The target is a DNA-binding domain of the excisionase family, from Mycobacteriaceae. The site is rich in positive charge, with a helical face on one side and a stretch of strand and loop on the other.

Target sequence: MSENDMVTEQLADTVDESPLHTVPEPPRLYTMEEAADRLRVSREYLYRLRKSGDLIVVKFGRRVLVESAEIDRVIAAARTAA

The starting design is a 91-residue minibinder: SEDAVVDFLRLLEENGADADKFRDIAELLSENYSEVQGSGGFGDLLNDLAQAIIYYARNGDKAEAFDRIIRVVEKYDLSDDVAEHFIDLLD

A model of the two together, with the target as the first chain:
Amino acid sequence: MSENDMVTEQLADTVDESPLHTVPEPPRLYTMEEAADRLRVSREYLYRLRKSGDLIVVKFGRRVLVESAEIDRVIAAARTAA
Amino acid sequence: SEDAVVDFLRLLEENGADADKFRDIAELLSENYSEVQGSGGFGDLLNDLAQAIIYYARNGDKAEAFDRIIRVVEKYDLSDDVAEHFIDLLD
Repeated sequence: MSENDMVTEQLADTVDESPLHTVPEPPRLYTMEEAADRLRVSREYLYRLRKSGDLIVVKFGRRVLVESAEIDRVIAAARTAA
Repeated sequence: SEDAVVDFLRLLEENGADADKFRDIAELLSENYSEVQGSGGFGDLLNDLAQAIIYYARNGDKAEAFDRIIRVVEKYDLSDDVAEHFIDLLD
């Protein structure tokens, strides 16, 4: 009995490949302009939120971007603050 | 580039803006972006900024003035952090 008789089953079960479960989604990132548009506010308002710490951004070099999850969080926080 | 800063501050004063308020940002830009590429270079950068600041001084529309400043930041490929400095300066 050799070690080779288990290879087929291990290879077949190496990845949980449900297509609905394993499809990676890239992070959704918006420019400040796109985020302002989506929130229906001015870019000035968003930069003010960033400065006060109420908007957390991602920086790639000189550019500032906003994750889609952060937009959702800002909306939720705004409901709480009112 | 020092001449551009002097001209910028004079233009602000002549048009009713508080030039002293913008001296530090103009000096920071001169130190970090004096070799900026584009039509007219650093002088045009400062002239475009002055136009946005004078617009604010005349109209009081902070959101539009800031939007104009953002367009300058994009046009000359400045860091987005430069735009954040103007949040306090336009208050």

All structures and outcomes here are computed, so better and worse describe predictions and not measured affinities.

The target's helical face presents R43, E44, Y47, R48, R50 and K51, while its strands and loop contribute K59, R62, R63 and V64. The binder meets them with helix 4, helix 5 and the connecting loop. Its F66, I70, A83 and I87 gather around target Y47, and acidic side chains pair with the surrounding arginines and lysines. Each design adds mutations to the template, meaning the best design so far. Mutations are always in the binder.

The first design carries D91N and is predicted to match the template. D91, the binder's final residue, forms a salt bridge with target R48. Asparagine keeps the shape but drops the charge, and it finds no lasting partner. The bridge seems to contribute little, perhaps because a chain end is mobile and exposed to water. The template stays as it is.

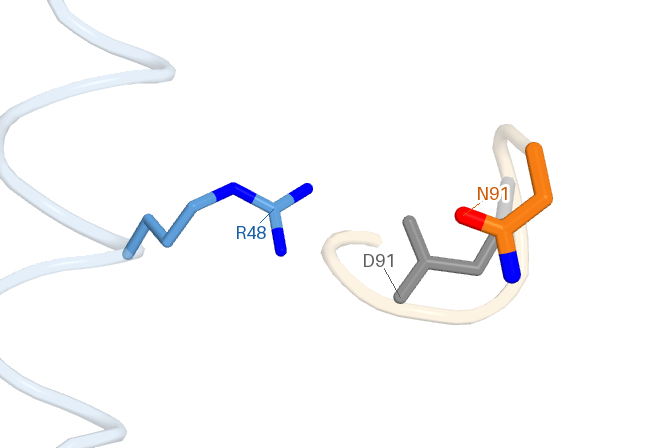
D91N beside target R48, with the old side chain in gray, the new one in orange and target residues in blue. These views use one predicted model apiece and draw its polar contacts as dashes; the text goes by what most predictions agree on, which may be fewer bonds.

K62F, A63Y and D77T together give a far worse predicted binder. In the template, binder K62 pairs with target E44, though it also lies near the like-charged R48. Binder A63 only grazes target S42 and E44, and D77 forms salt bridges with target R62 and R63. The mutations remove these charge pairs and add aromatic bulk, and the model can no longer place the binder reliably. The blame cannot be assigned to any one mutation, and none is kept.

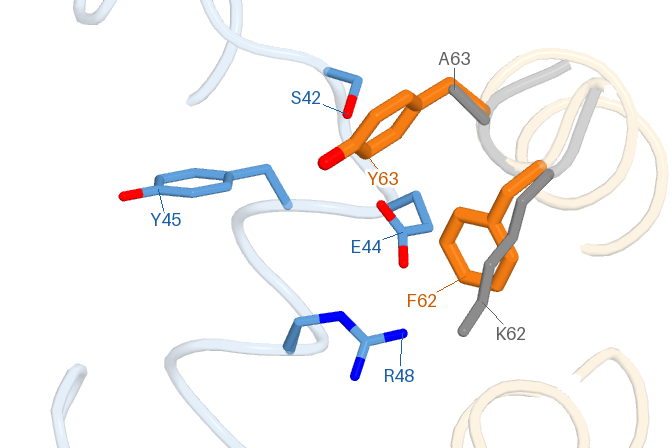
A63Y and K62F, laid onto the template's pose, near target S42, E44, Y45 and R48.

With F66L, predicted binding comes out weaker than for the template. F66, on helix 4, rests against target R43, E44 and Y47. Leucine is also hydrophobic, but it is smaller and lacks a flat ring to lay against these side chains. The model is unsure how this design docks, which suggests that F66 helps seat the helix. Phenylalanine stays.

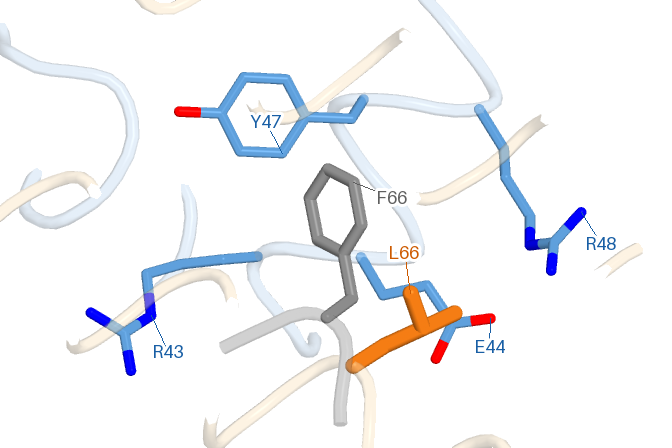
F66L among target R43, E44, Y47 and R48.

Under S79D, the predicted affinity moves upward. S79 lies in the loop between helices 4 and 5 and leans on target R62. Aspartate preserves that contact and adds a salt bridge with target K59. The likely benefit is a negative charge placed within reach of a basic residue, with little added bulk. This design becomes the template.

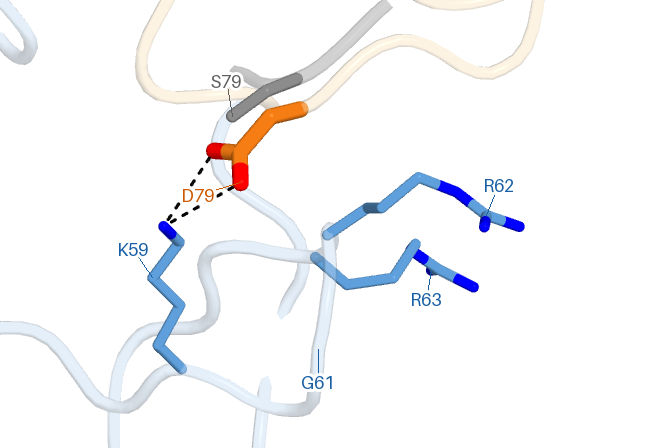
S79D with target K59, G61, R62 and R63.

The design with D81E is expected to underperform the template. Near the start of helix 5, D81 bridges target R50 and K59. Glutamate has the same charge and is one carbon longer, yet it retains only the bridge to K59. The shorter side chain apparently holds its carboxylate where both partners can reach it, so D81 is retained.

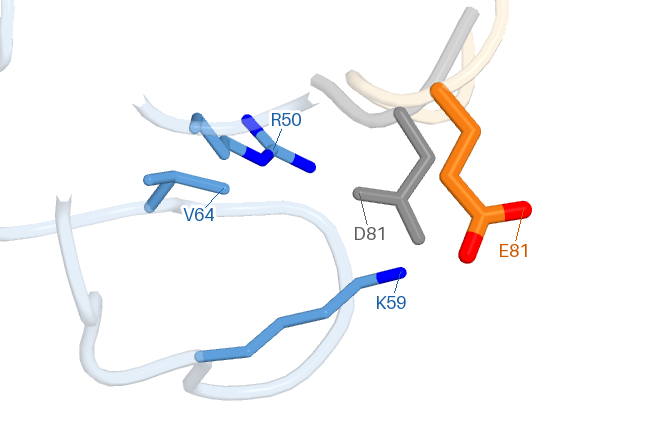
D81E near target R50, K59 and V64.

I70N, E84K, I87V and D91A, applied together, make a much worse binder in the prediction. Binder I70 and I87 both touch target Y47, while E84 pairs with target R50 and D91 with R48. The mutations reduce the hydrophobic cover on Y47, remove acidic groups and put a lysine beside target R50 and K51. No dependable docking emerges. Lost packing and charge repulsion are both plausible causes, but this design cannot separate them, and it is set aside.

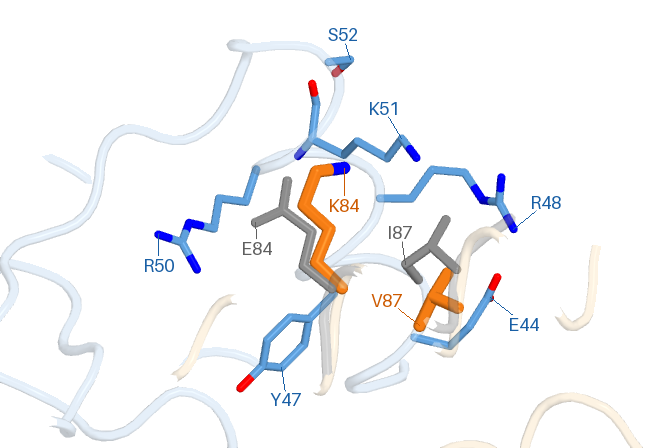
E84K and I87V, overlaid on the template's pose, facing target Y47, R48, R50 and K51.

With D80A, the modelled binding is weaker than the template's. D80 opens helix 5, where it lies against target R63 and V64 and hydrogen-bonds to the backbones of R62 and V64. Alanine touches target Y47, R50 and V64, and the hydrogen bonds disappear. Even the backbone-to-backbone bond to R62 goes, although alanine could in principle make it, so the side chain may help position the main chain. The mutation is dropped.

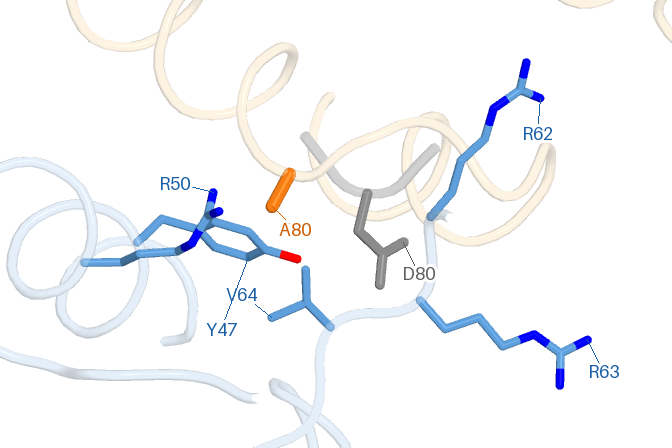
D80A with target Y47, R50, R62, R63 and V64.

Under F66M, the computed affinity falls. Methionine keeps the contact with target E44 but loses those that phenylalanine makes with R43 and Y47. Taken with the leucine result, this suggests that hydrophobicity alone is not enough here and that the broad, rigid ring matters. The template keeps F66.

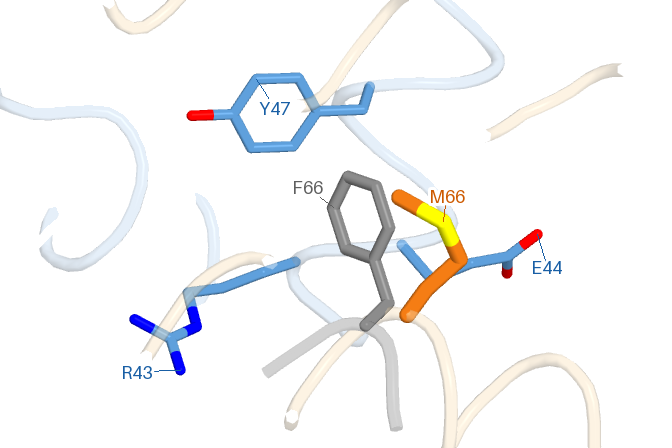
F66M beside target R43, E44 and Y47.

The design combining F66K, D80I and E84Q is predicted to fall far short of the template, and its placement on the target is uncertain. It trades the ring at 66 for a positive charge near target R43, puts a branched hydrophobic residue where D80 bonds to the target's backbone, and neutralizes the partner of target R50. Single mutations at 66 and 80 have already scored poorly, so this result says little about E84Q itself. All three are discarded.

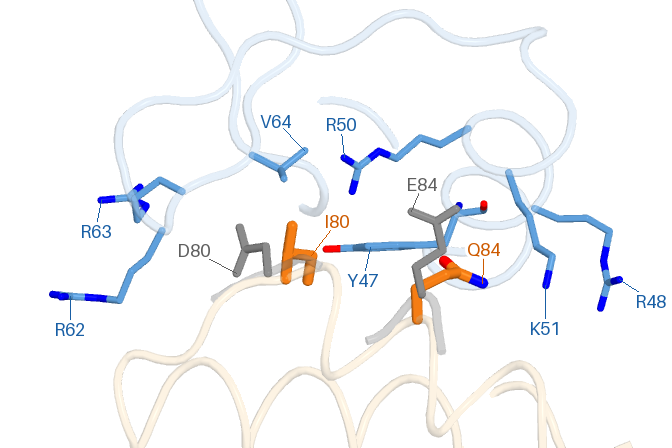
D80I and E84Q, superimposed on the template's pose, near target Y47, R50, K51, R62, R63 and V64.

E84M yields a better predicted binder. E84, on helix 5, forms a salt bridge with target R50 and touches K51. Methionine gives up the bridge and nestles against Y47, R50 and K51. Arginine and lysine have long hydrocarbon stems beneath their charged tips, and together with the tyrosine ring these can form a hydrophobic surface. Covering it appears to be worth more than the charge pair. M84 enters the template.

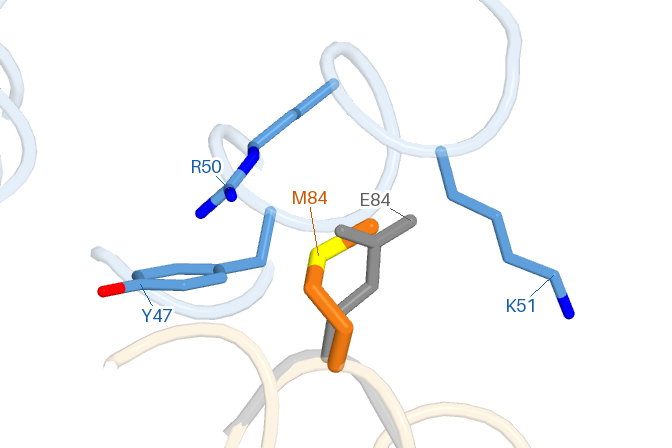
E84M against target Y47, R50 and K51.

With D80E, predicted binding comes out about equal to the template's. In the current model, D80 hydrogen-bonds to target Y47 and forms a salt bridge with R50. Glutamate trades these for a bridge with target R63 and a hydrogen bond to the backbone of V64, while the backbone bond to R62 remains. Elsewhere, binder D81 settles against target K59 and binder K62 stops packing against target E44. Gains and losses seem to cancel, and the template is unchanged.

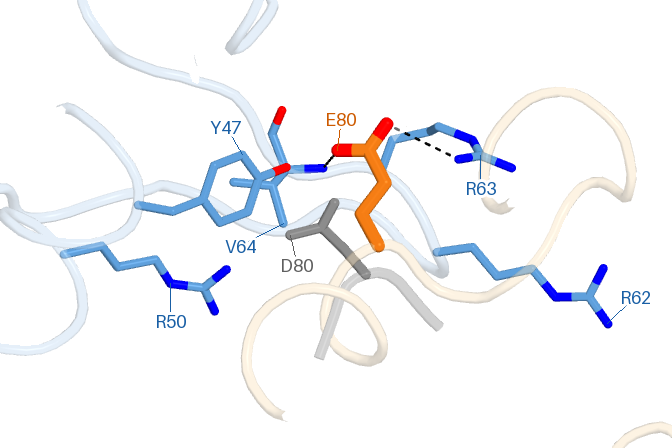
D80E among target Y47, R50, R62, R63 and V64.

Under M84F, the expected affinity moves downward. Phenylalanine touches target Y47, R50 and K51, just as methionine does, so the partners alone do not explain the decline. There are small shifts nearby, with binder I87 reaching target E44 and binder K62 easing off it. A rigid ring may fit this spot less well than a flexible chain. M84 stays.

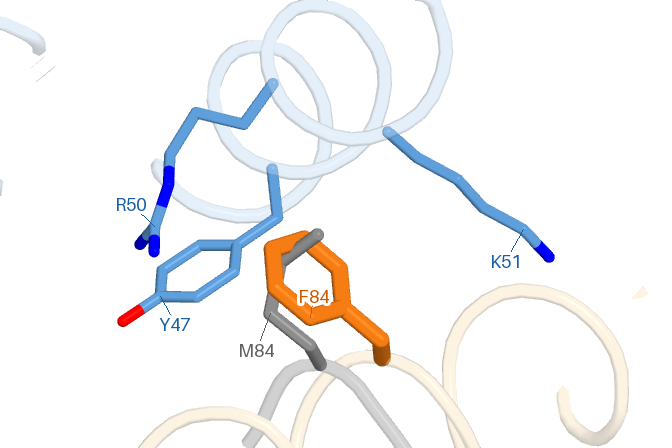
M84F with target Y47, R50 and K51.

The design carrying I70Y is predicted to outperform the template. On helix 4, tyrosine lies against target R43 and Y47, as isoleucine does. Binder E74 loses its salt bridge with R43, but binder R71 also stops crowding that like-charged residue. The ring may fit more closely, or the eased repulsion may help, but the contacts do not settle the cause. Y70 is carried forward.

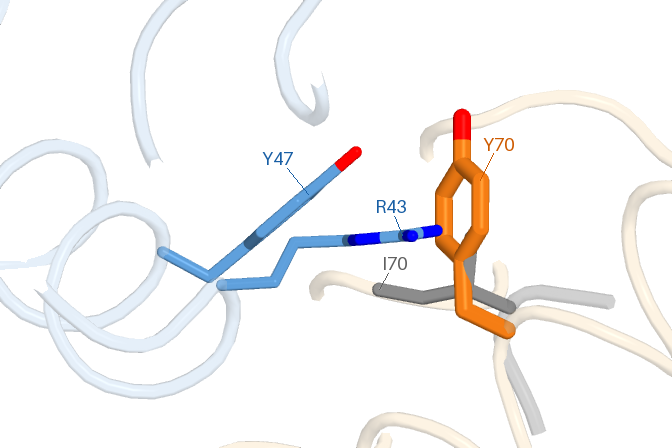
I70Y against target R43 and Y47.

D80E, now on the template containing Y70, gives a far worse predicted binder. Glutamate again gives up aspartate's links to target Y47 and R50 and bonds to the backbone of V64, and binder D81 again packs against target K59. This time, however, no salt bridge with target R63 forms in return. That may explain part of the drop, if not its full size. The same mutation can fare very differently on templates just one residue apart. D80 remains.

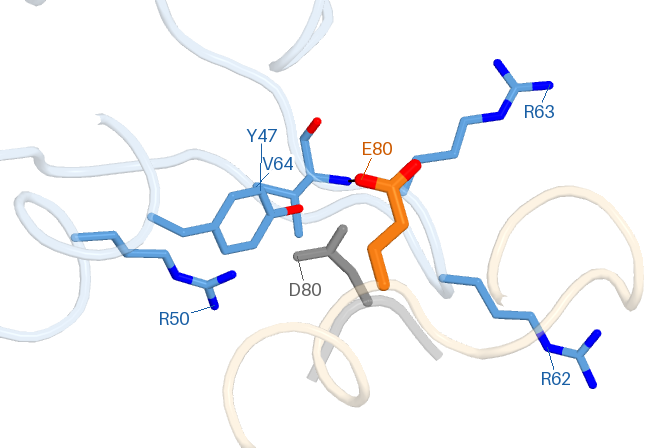
D80E on the Y70 template, with target Y47, R50, R62, R63 and V64.

With Y70R, V73I, D80N and D81E, computed binding is much weaker than for the template, and the model settles on no trustworthy arrangement. Arginine at 70 brings a positive charge toward target R43, and asparagine at 80 removes a charge that pairs with target R50. D81E has already been unfavorable alone, while binder V73 only brushes target R63. Several causes could be adding up, and the set is not adopted.

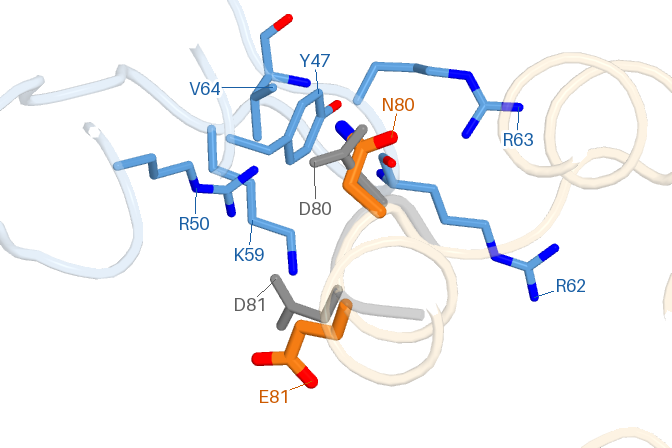
D80N and D81E, placed on the template's pose, near target Y47, R50, K59, R62, R63 and V64.

Under I25V, D80E, A83L and I87L together, the predicted affinity rises. Binder position 25, on helix 2, stays out of the interface. E80 bonds to the backbones of target R62 and V64 and here does bridge to R63. L83 offers target Y47 more hydrophobic surface than alanine, and L87 keeps isoleucine's contacts with target Y47, R48 and K51. Binder D81 also packs against target K59, though binder R71 returns to the vicinity of target R43. The leucines may seat helix 5 in a way that suits the longer glutamate, but the gain belongs to the set as a whole. All four join the template.

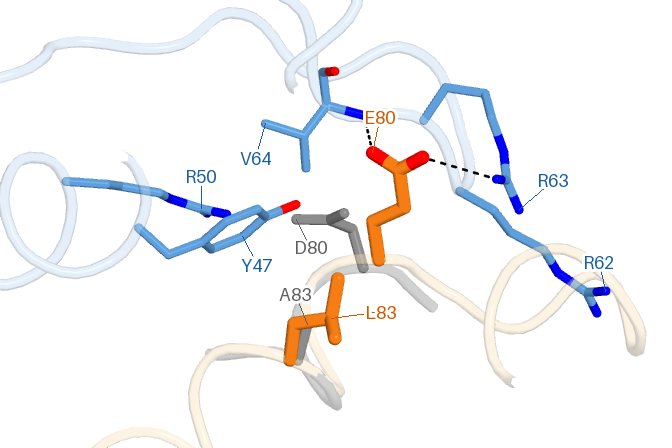
D80E and A83L with target Y47, R50, R62, R63 and V64.

The design with L11S, Y55F and Y70A is expected to surpass the template. Binder positions 11 and 55, on helices 1 and 3, make no persistent contact with the target before or after. In this template, Y70 touches target R43 and Y47 and hydrogen-bonds to the backbone of E33. Alanine keeps only the R43 contact, while binder E74 regains its salt bridge with R43. A ring at 70 is evidently dispensable in this setting, perhaps because L83 also covers Y47. The distant mutations could act through the binder's fold, so no single change earns the credit. All three are kept.

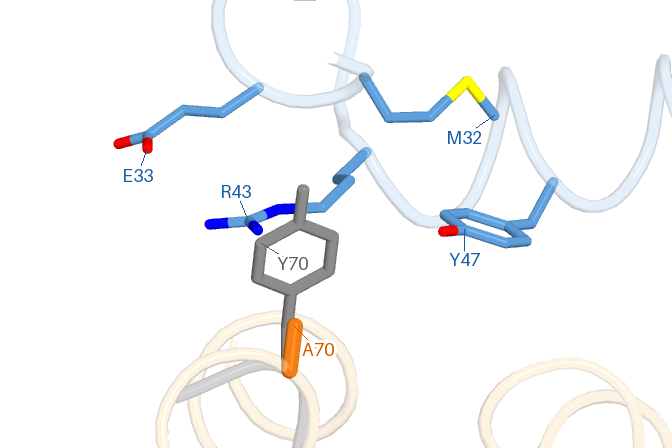
Y70A near target M32, E33, R43 and Y47.

That design is the best overall, with a confidently modelled interface and far better predicted binding than the starting design. It carries L11S, I25V, Y55F, I70A, S79D, D80E, A83L, E84M and I87L.

Final sequence: SEDAVVDFLRSLEENGADADKFRDVAELLSENYSEVQGSGGFGDLLNDLAQAIIFYARNGDKAEAFDRIARVVEKYDLDEDVLMHFLDLLD

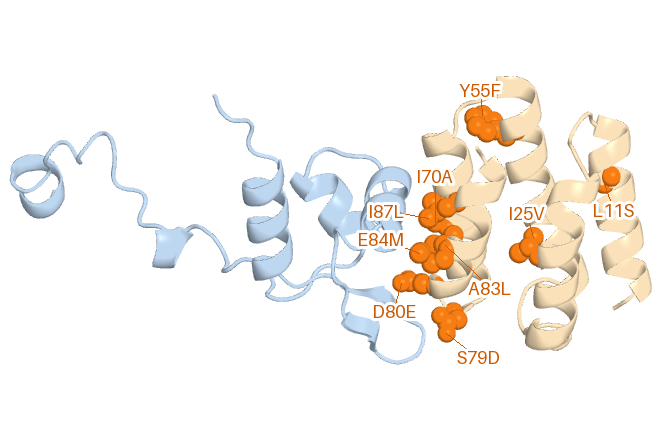
The final complex, with the target in pale blue, the binder in pale orange and side chains that differ from the start as orange spheres.

Against this target, the predictions favor a hydrophobic patch around target Y47, bordered by acidic residues. On helix 4, binder position 66 prefers phenylalanine to leucine or methionine for spanning target R43, E44 and Y47. On helix 5, position 84 prefers methionine to glutamate or phenylalanine, and the leucines at 83 and 87 complete the patch, though they are tested only within a set. Position 70 has no clear size requirement, since tyrosine and alanine each appear in an improved design.

Along the target's basic strands and loop, the predictions favor binder aspartates at 79, reaching target K59, and at 81, reaching target R50 and K59, with D77 retained beside target R62 and R63. Binder position 80 does best with an acid and a backbone bond to target R62, but the choice between aspartate and glutamate depends on the rest of the design. The charge at binder position 91 appears optional. The models argue against replacing the ring at 66, trimming 80 to alanine or lengthening 81. They also suggest avoiding new positive charges opposite target R43, R50 and K51, although that evidence comes only from combined mutations.